# Minibinder recognition of Termititenax endoribonuclease YbeY

The target is endoribonuclease YbeY from Termititenax: MHYLNKLVKTPIDRAIVSDLLQKSGLSEISVTLCGKQTIRSLNQKFRRQNKATDVLSFDCGDIIICPAAAAANAKKYRNTLANELLYLLIHGICHLQGHDHGAPRETARMQKAEQRYLAYLRKKYKILIMGRI

The starting minibinder is: VLLEDLRLLALIRSALRDGRREGSVVFSAEGDDRPREATFRVVGNTIRVEVNDDGAIERLEIDIFPV

Modelled complex:
């Protein structure tokens, strides 16, 4: 069973979120959309970085997304905020599937996994997410 | 209260895994060791949650997606 907790008003399509979570093959994912202060507090507590970020992923199956922090990258990559949030969700899903980054081969594997989800969004929903690969 | 949602959600998820579709859980907020009680009930594709904080009732709804 998957969960969506919208703590802030956000332009995200519940049906697309459900489809991506189901396509992941994972049994339990919790997605939380929160404000900058909440994600900054989580980032300080678990990563010792007192700053806002756009996404945090936890091995227990939590994906925490901050729409307000994502707005800068949405503009930079010429994505709508809705499309940028879908990318951050895909990024979080790929982390939970055990894809890593850091080493070049691990980074390439994660990018390939993300590309499969991006292609799925383009084919099924005509959603094009720019600048991420 | 937002940080409590992550702990509260984890407790509710554990109860749902055990086959419960309603009940109560007790939790403490980050930085506050006072116990709080929440009740939950699955209604359709949502979880209705009530948090009691010394008589002040907060209500939350969580979207769920069956696998």
């Amino acid at each position: 069973m998957h969960y969506l907790n919208k703590l802030v008003k956000t332009p995200i399509d519940r049906a697309i979120v459900s489809d991506l979570l189901q396509k992941s093959g994972l049994s339990e994912i919790s997605v939380t959309l929160c404000g900058k202060q909440t994600i900054r507090s989580l980032n300080q507590k678990f990563r010792r970085q007192n700053k806002a970020t756009d996404v945090l992923s936890f091995d227990c199956g939590d994906i925490i997304i901050c729409p307000a922090a994502a707005a800068a990258n949405a503009k930079k990559y010429r994505n709508t905020l809705a499309n940028e949030l879908l990318y951050l969700l895909i990024h979080g899903i790929c982390h939970l599937q055990g894809h890593d980054h850091g080493a070049p081969r691990e980074t390439a594997r994660m990018q390939k996994a993300e590309q499969r989800y991006l292609a799925y969004l383009r084919k099924k929903y005509k959603i094009l997410i720019m600048g991420r690969i | 209260v937002l940080l409590e949602d992550l702990r509260l959600l984890a407790l509710i998820r554990s109860a749902l895994r055990d086959g419960r579709r309603e009940g109560s859980v007790v939790f403490s907020a980050e930085g506050d060791d006072r116990p709080r009680e929440a009740t939950f009930r699955v209604v359709g594709n949502t979880i209705r949650v009530e948090v009691n904080d010394d008589g002040a009732i907060e209500r939350l709804e969580i979207d769920i997606f069956p696998v």

All structures and binding outcomes here are computed predictions, not measurements.

## The binder's fourth strand and helix

Round 1 compares L9S, D63L and F65Y with the starting design, and the computed outcome is strongly negative for binding. Binder Asp63 and Phe65 originally pair their backbones with target Leu4 and His2. The aspartate also forms a salt bridge with target Arg14, which leucine cannot do. Binder Leu9 has no steady contact. The variant has no reliable pose, and no one replacement can be blamed.

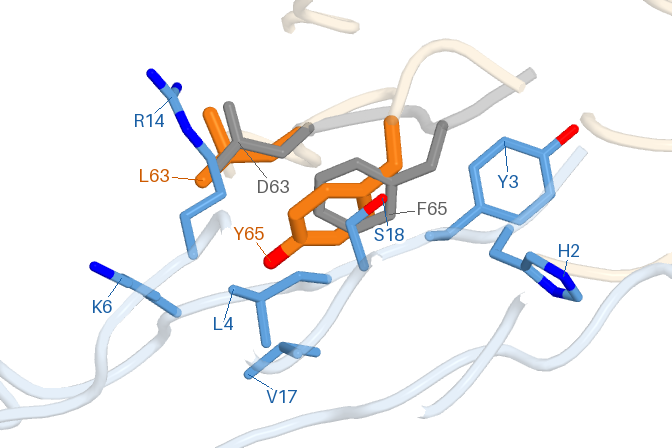
F65Y and D63L near target His2, Leu4, Arg14 and Ser18, with old side chains gray, new ones orange and target residues blue. These views use one predicted model apiece and draw its polar contacts as dashes; the description keeps to bonds found in a majority of the models.

In round 2, swapping in L2V, R13N and N45Y severely impairs predicted binding. Binder Leu2 normally rests on target Leu7, while Arg13 lies against target Tyr3 and pairs with target Asp62. Binder Asn45 only grazes target Arg14. Shortening the first two side chains may sacrifice their contacts, but the variant cannot be placed with confidence.

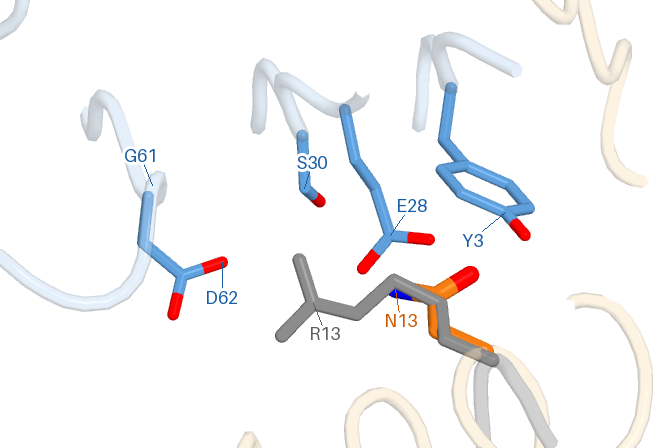
R13N laid onto the earlier pose, near target Tyr3, Ser30 and Asp62.

For L3A, R17Q and I47L in round 3, predicted affinity is badly compromised. The original binder residues meet target Leu42, Glu28 and Tyr3, respectively. Alanine offers less nonpolar surface and glutamine lacks the charge for a salt bridge, both plausible costs, though no dependable pose emerges.

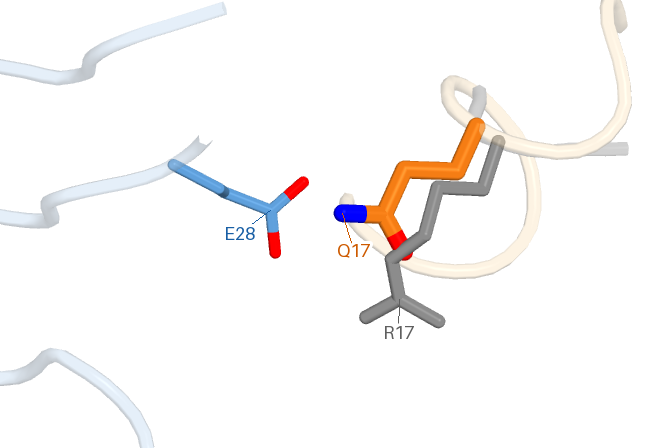
R17Q laid onto the earlier pose, beside target Glu28.

When L9Q, R13M and D63E enter the binder in round 4, predicted affinity falls sharply. Methionine cannot keep the salt bridge to target Asp62, and glutamate, though still acidic, may fit target Arg14 differently. With the pose uncertain, these effects cannot be separated from that of the replacement at position 9.

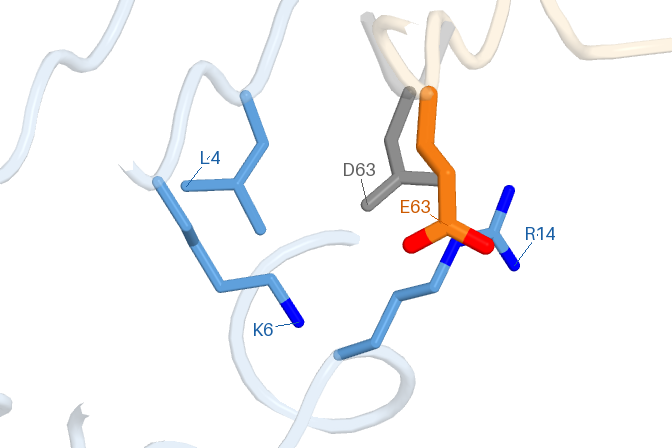
D63E laid onto the earlier pose, near target Leu4, Lys6 and Arg14.

## The chain ends and neighboring contacts

Round 5 tries L2D alone, which appears to hurt modelled binding greatly. The variant has no trustworthy pose. A likely reason is that binder Leu2 covers target Leu7 in this design, and a short, charged side chain is a poor partner for that nonpolar surface.

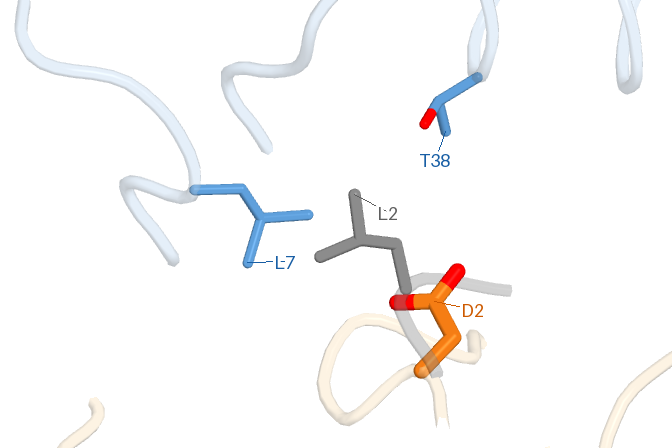
L2D laid onto the earlier pose, near target Leu7 and Thr38.

Round 6 compares L2D, F65L and V67Q with the best design so far, and the computed outcome is about flat. Binder Asp2 only brushes target Thr38, but binder Val1 now covers target Leu7 and hydrogen-bonds to Thr38 through its backbone. Binder Leu65 keeps its backbone pairing with target His2 while giving up Arg14 and Leu21, and binder Gln67 still touches target Met1. Together, F65L and V67Q seem to offset the cost of L2D, but the starting design remains the best so far.

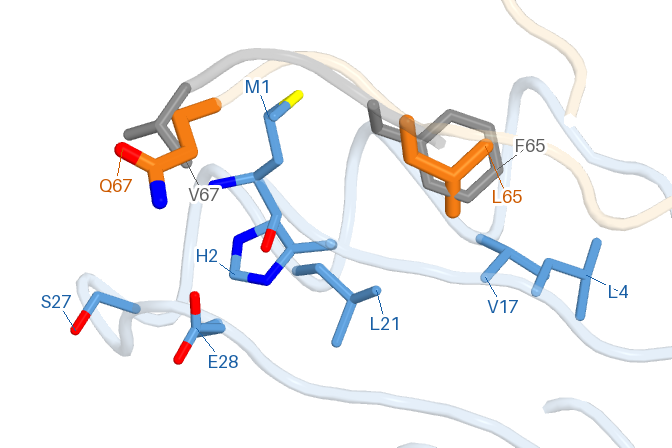
F65L and V67Q near target Met1, His2, Leu4 and Leu21.

Swapped in for round 7, L2Q, L3Q and D63W impair predicted binding. Polar glutamines replace the leucines that meet target Leu7 and Leu42, and bulky, neutral tryptophan replaces the acidic partner of target Arg14. Any of these could matter, and the pose is too uncertain to tell.

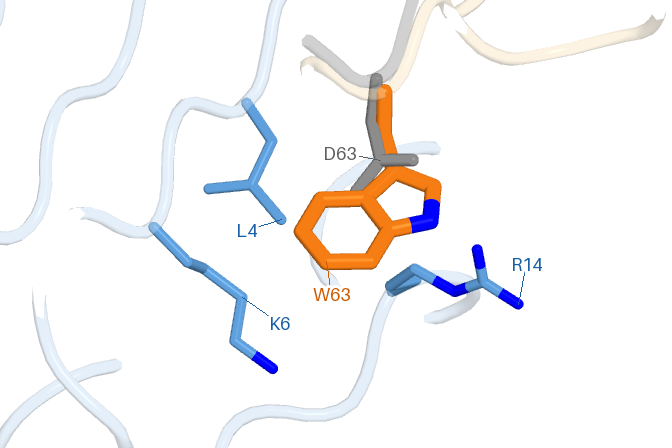
D63W near target Leu4, Lys6 and Arg14.

For G44D in round 8, expected affinity is severely compromised. Binder Gly44 sits in a loop with no steady target contact, and the variant has no reliable pose, so contacts do not explain the result. The loop may need a backbone shape that glycine adopts more easily.

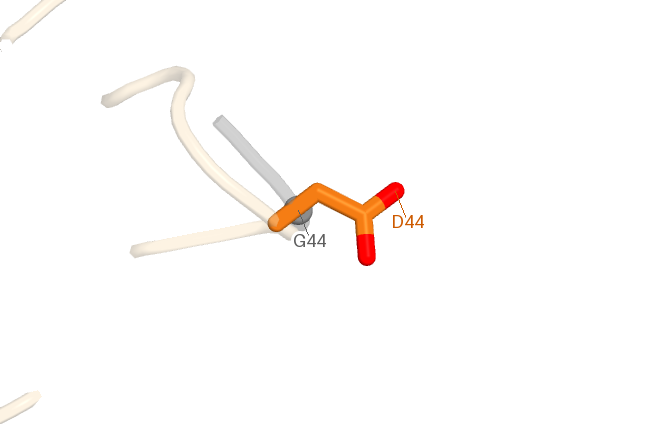
G44D laid onto the earlier pose, with no target residue close enough to draw.

When round 9 introduces L9T, I62V and D63L, predicted affinity drops steeply. Valine shortens a side chain that lies on target Tyr3, and leucine again removes the charge facing target Arg14. No convincing pose results. Each variant lacking binder Asp63 has fared poorly, though always with other replacements present.

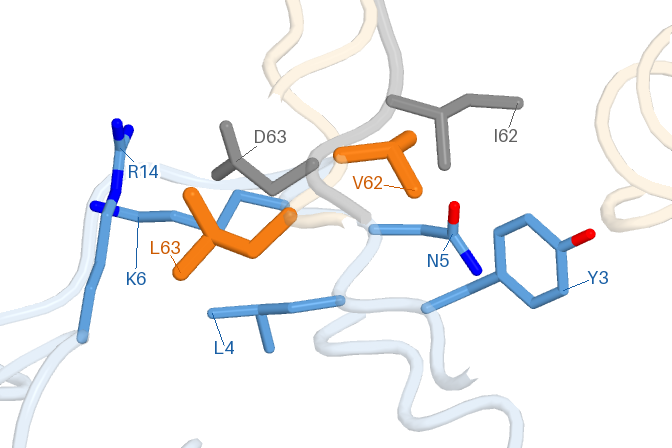
D63L and I62V near target Tyr3, Leu4, Asn5, Lys6 and Arg14.

Round 10 combines L16F, F65L and V67Q, which appear to help modelled binding. Binder Phe16 lies against target Tyr3, as leucine did, while binder Ile47 loses that contact. Binder Leu65 retains its backbone pairing with target His2 and trades contact with target Leu21 for Tyr3. Binder Gln67 exchanges valine's packing for hydrogen bonds, to the backbone of target Met1 and, through its own backbone, to target Gln22. A polar chain end may suit these groups, though no replacement earns sole credit. All three are carried forward.

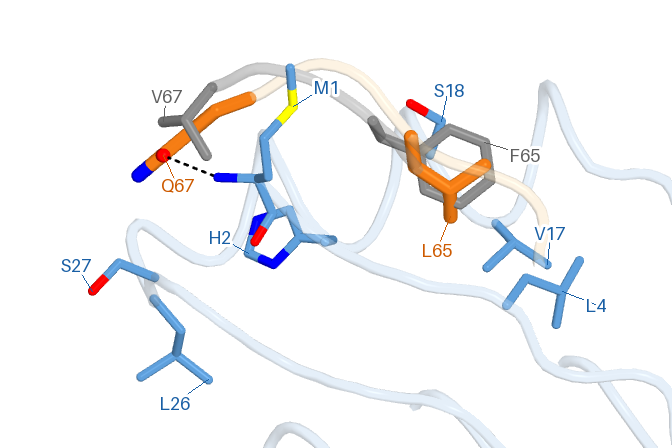
F65L and V67Q near target Met1, His2, Leu4, Ser18 and Leu26.

## Around target Tyr3 and Lys6

Round 11 compares R13S with this new best design, and the computed outcome is negative for binding. Serine still touches target Tyr3 but loses arginine's packing and hydrogen bond with target Ser30, and its salt bridge with target Asp62. This helix position appears to need length as well as a polar tip.

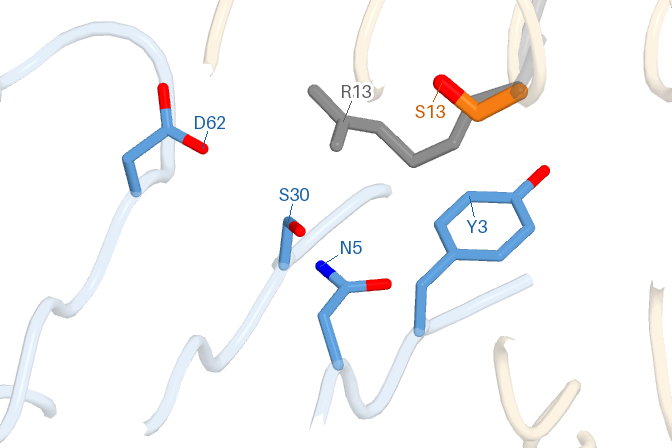
R13S near target Tyr3, Asn5, Ser30 and Asp62.

In round 12, swapping in S14E and S24K boosts predicted binding, and both are kept. Neither position contacts the target steadily, before or after, so the effect is presumably indirect. Binder Glu61 gains backbone pairing and a salt bridge with target Lys6, and binder Ile62 meets target Asn5. This longer strand pairing may outweigh the losses: binder Glu4 leaves target Leu7 and Thr38, and binder Arg13 stops packing against target Ser30.

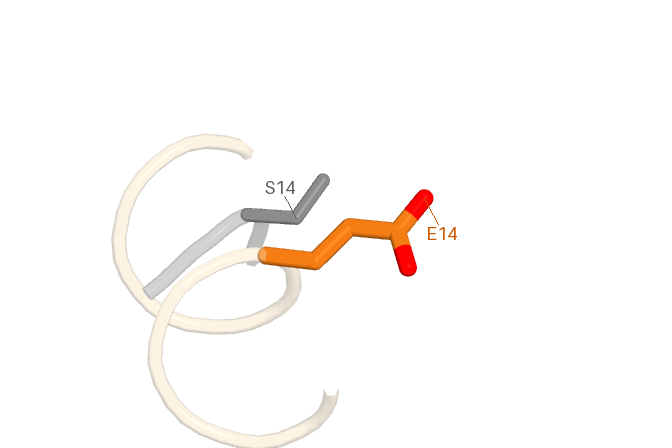
S14E, with no target residue close enough to draw.

For L3S, E30R and E61D in round 13, predicted affinity is compromised. Binder Leu3 by now rests on target Leu7, which serine hardly reaches. Binder Arg30 puts a positive charge beside target Lys45, where glutamate formed a salt bridge. The shorter Asp61 loses both backbone and charge pairing with target Lys6. Each could contribute, and the return of binder Glu4's earlier contacts does not compensate.

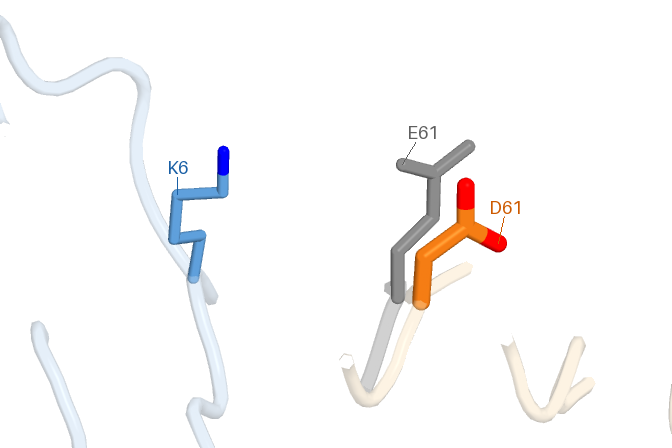
E61D beside target Lys6.

When L6F and F16L enter in round 14, expected affinity falls sharply. Binder Phe6 keeps contact with target Leu42 and Ile64 and adds Asp62, while binder Leu16 scarcely reaches target Tyr3. Elsewhere, binder Leu9 leaves target Leu7 and binder Glu61 releases target Lys6. Extra bulk at position 6, or less at 16, may shift the binder's seating.

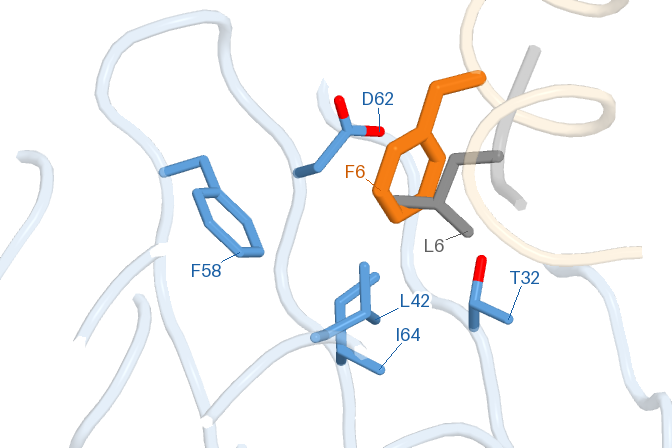
L6F near target Thr32, Leu42, Phe58, Asp62 and Ile64.

Round 15 tries R13F, which appears to hurt modelled binding badly. The ring lies against target Tyr3 and Ser30 but cannot supply arginine's hydrogen bond to Ser30. Binder Leu9 and Glu61 again lose their partners, despite added packing by binder Phe16 and Leu65. As with serine, touching Tyr3 seems insufficient without a far-reaching polar group.

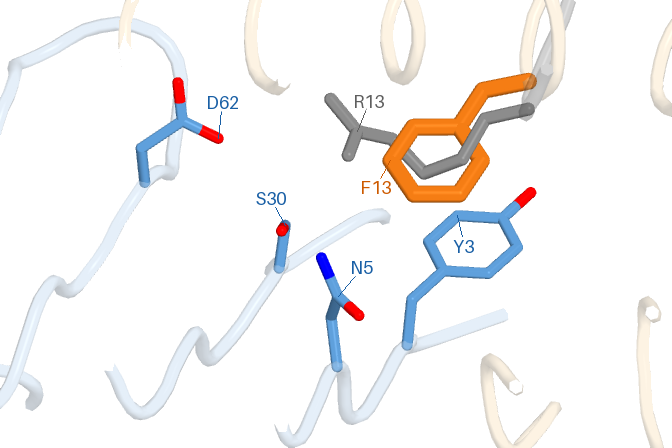
R13F near target Tyr3, Asn5, Ser30 and Asp62.

## Around target Leu7 and Thr38

Round 16 compares L2D with the best design so far, still that of round 12, and the computed outcome is strongly positive for binding. Here binder Leu2 has no steady contact to lose, and aspartate settles against target Gln37 and hydrogen-bonds to target Thr38. Binder Val1 gains backbone pairing with target Leu7, binder Asp5 a salt bridge with target Lys45, and binder Leu6 contact with target Asp62. The replacement is kept. Its opposite effect in round 5 probably reflects context: Leu2 then covered target Leu7, a job now done by binder Leu3 and Leu9.

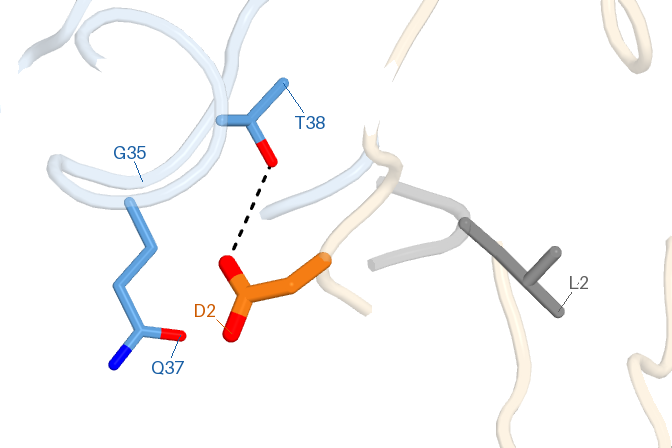
L2D near target Gly35, Gln37 and Thr38, with the old binder laid onto the new pose.

## The interface as a whole

The best design overall carries L2D, S14E, L16F, S24K, F65L and V67Q. Its interface is confidently modelled, and its predicted binding is far better than the starting design's.

Its sequence is: VDLEDLRLLALIREAFRDGRREGKVVFSAEGDDRPREATFRVVGNTIRVEVNDDGAIERLEIDILPQ

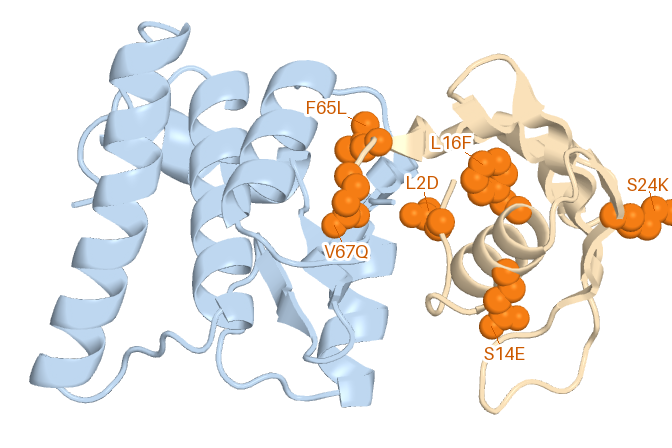
The final complex, with the target pale blue, the binder pale orange and side chains that differ from the start as orange spheres.

The predictions favor a binder strand whose positions 61, 63 and 65 pair with the backbone of target Lys6, Leu4 and His2. Glutamate at 61 and aspartate at 63 complement target Lys6 and Arg14, while nonpolar side chains at 62, 64 and 65 supply packing. Leu65, polar Gln67 and aromatic Phe16 are favored as a group, as are Glu14 and Lys24 outside the interface.

On the binder's helix, the models favor arginine at 13, reaching target Tyr3 and Ser30, and retain arginine at 17 opposite target Glu28. Leucines at 3, 6 and 9 cover target Leu7, Leu42 and Ile64. Aspartate at 2 is favored where other residues already cover Leu7.

The predictions argue against serine or phenylalanine at binder position 13 and aspartate in place of Gly44. Less certainly, since these replacements come only in combinations, they discourage altering Asp63, shortening Glu61, enlarging Leu6, making Leu3 or Leu9 polar, or facing target Lys45 with a positive charge.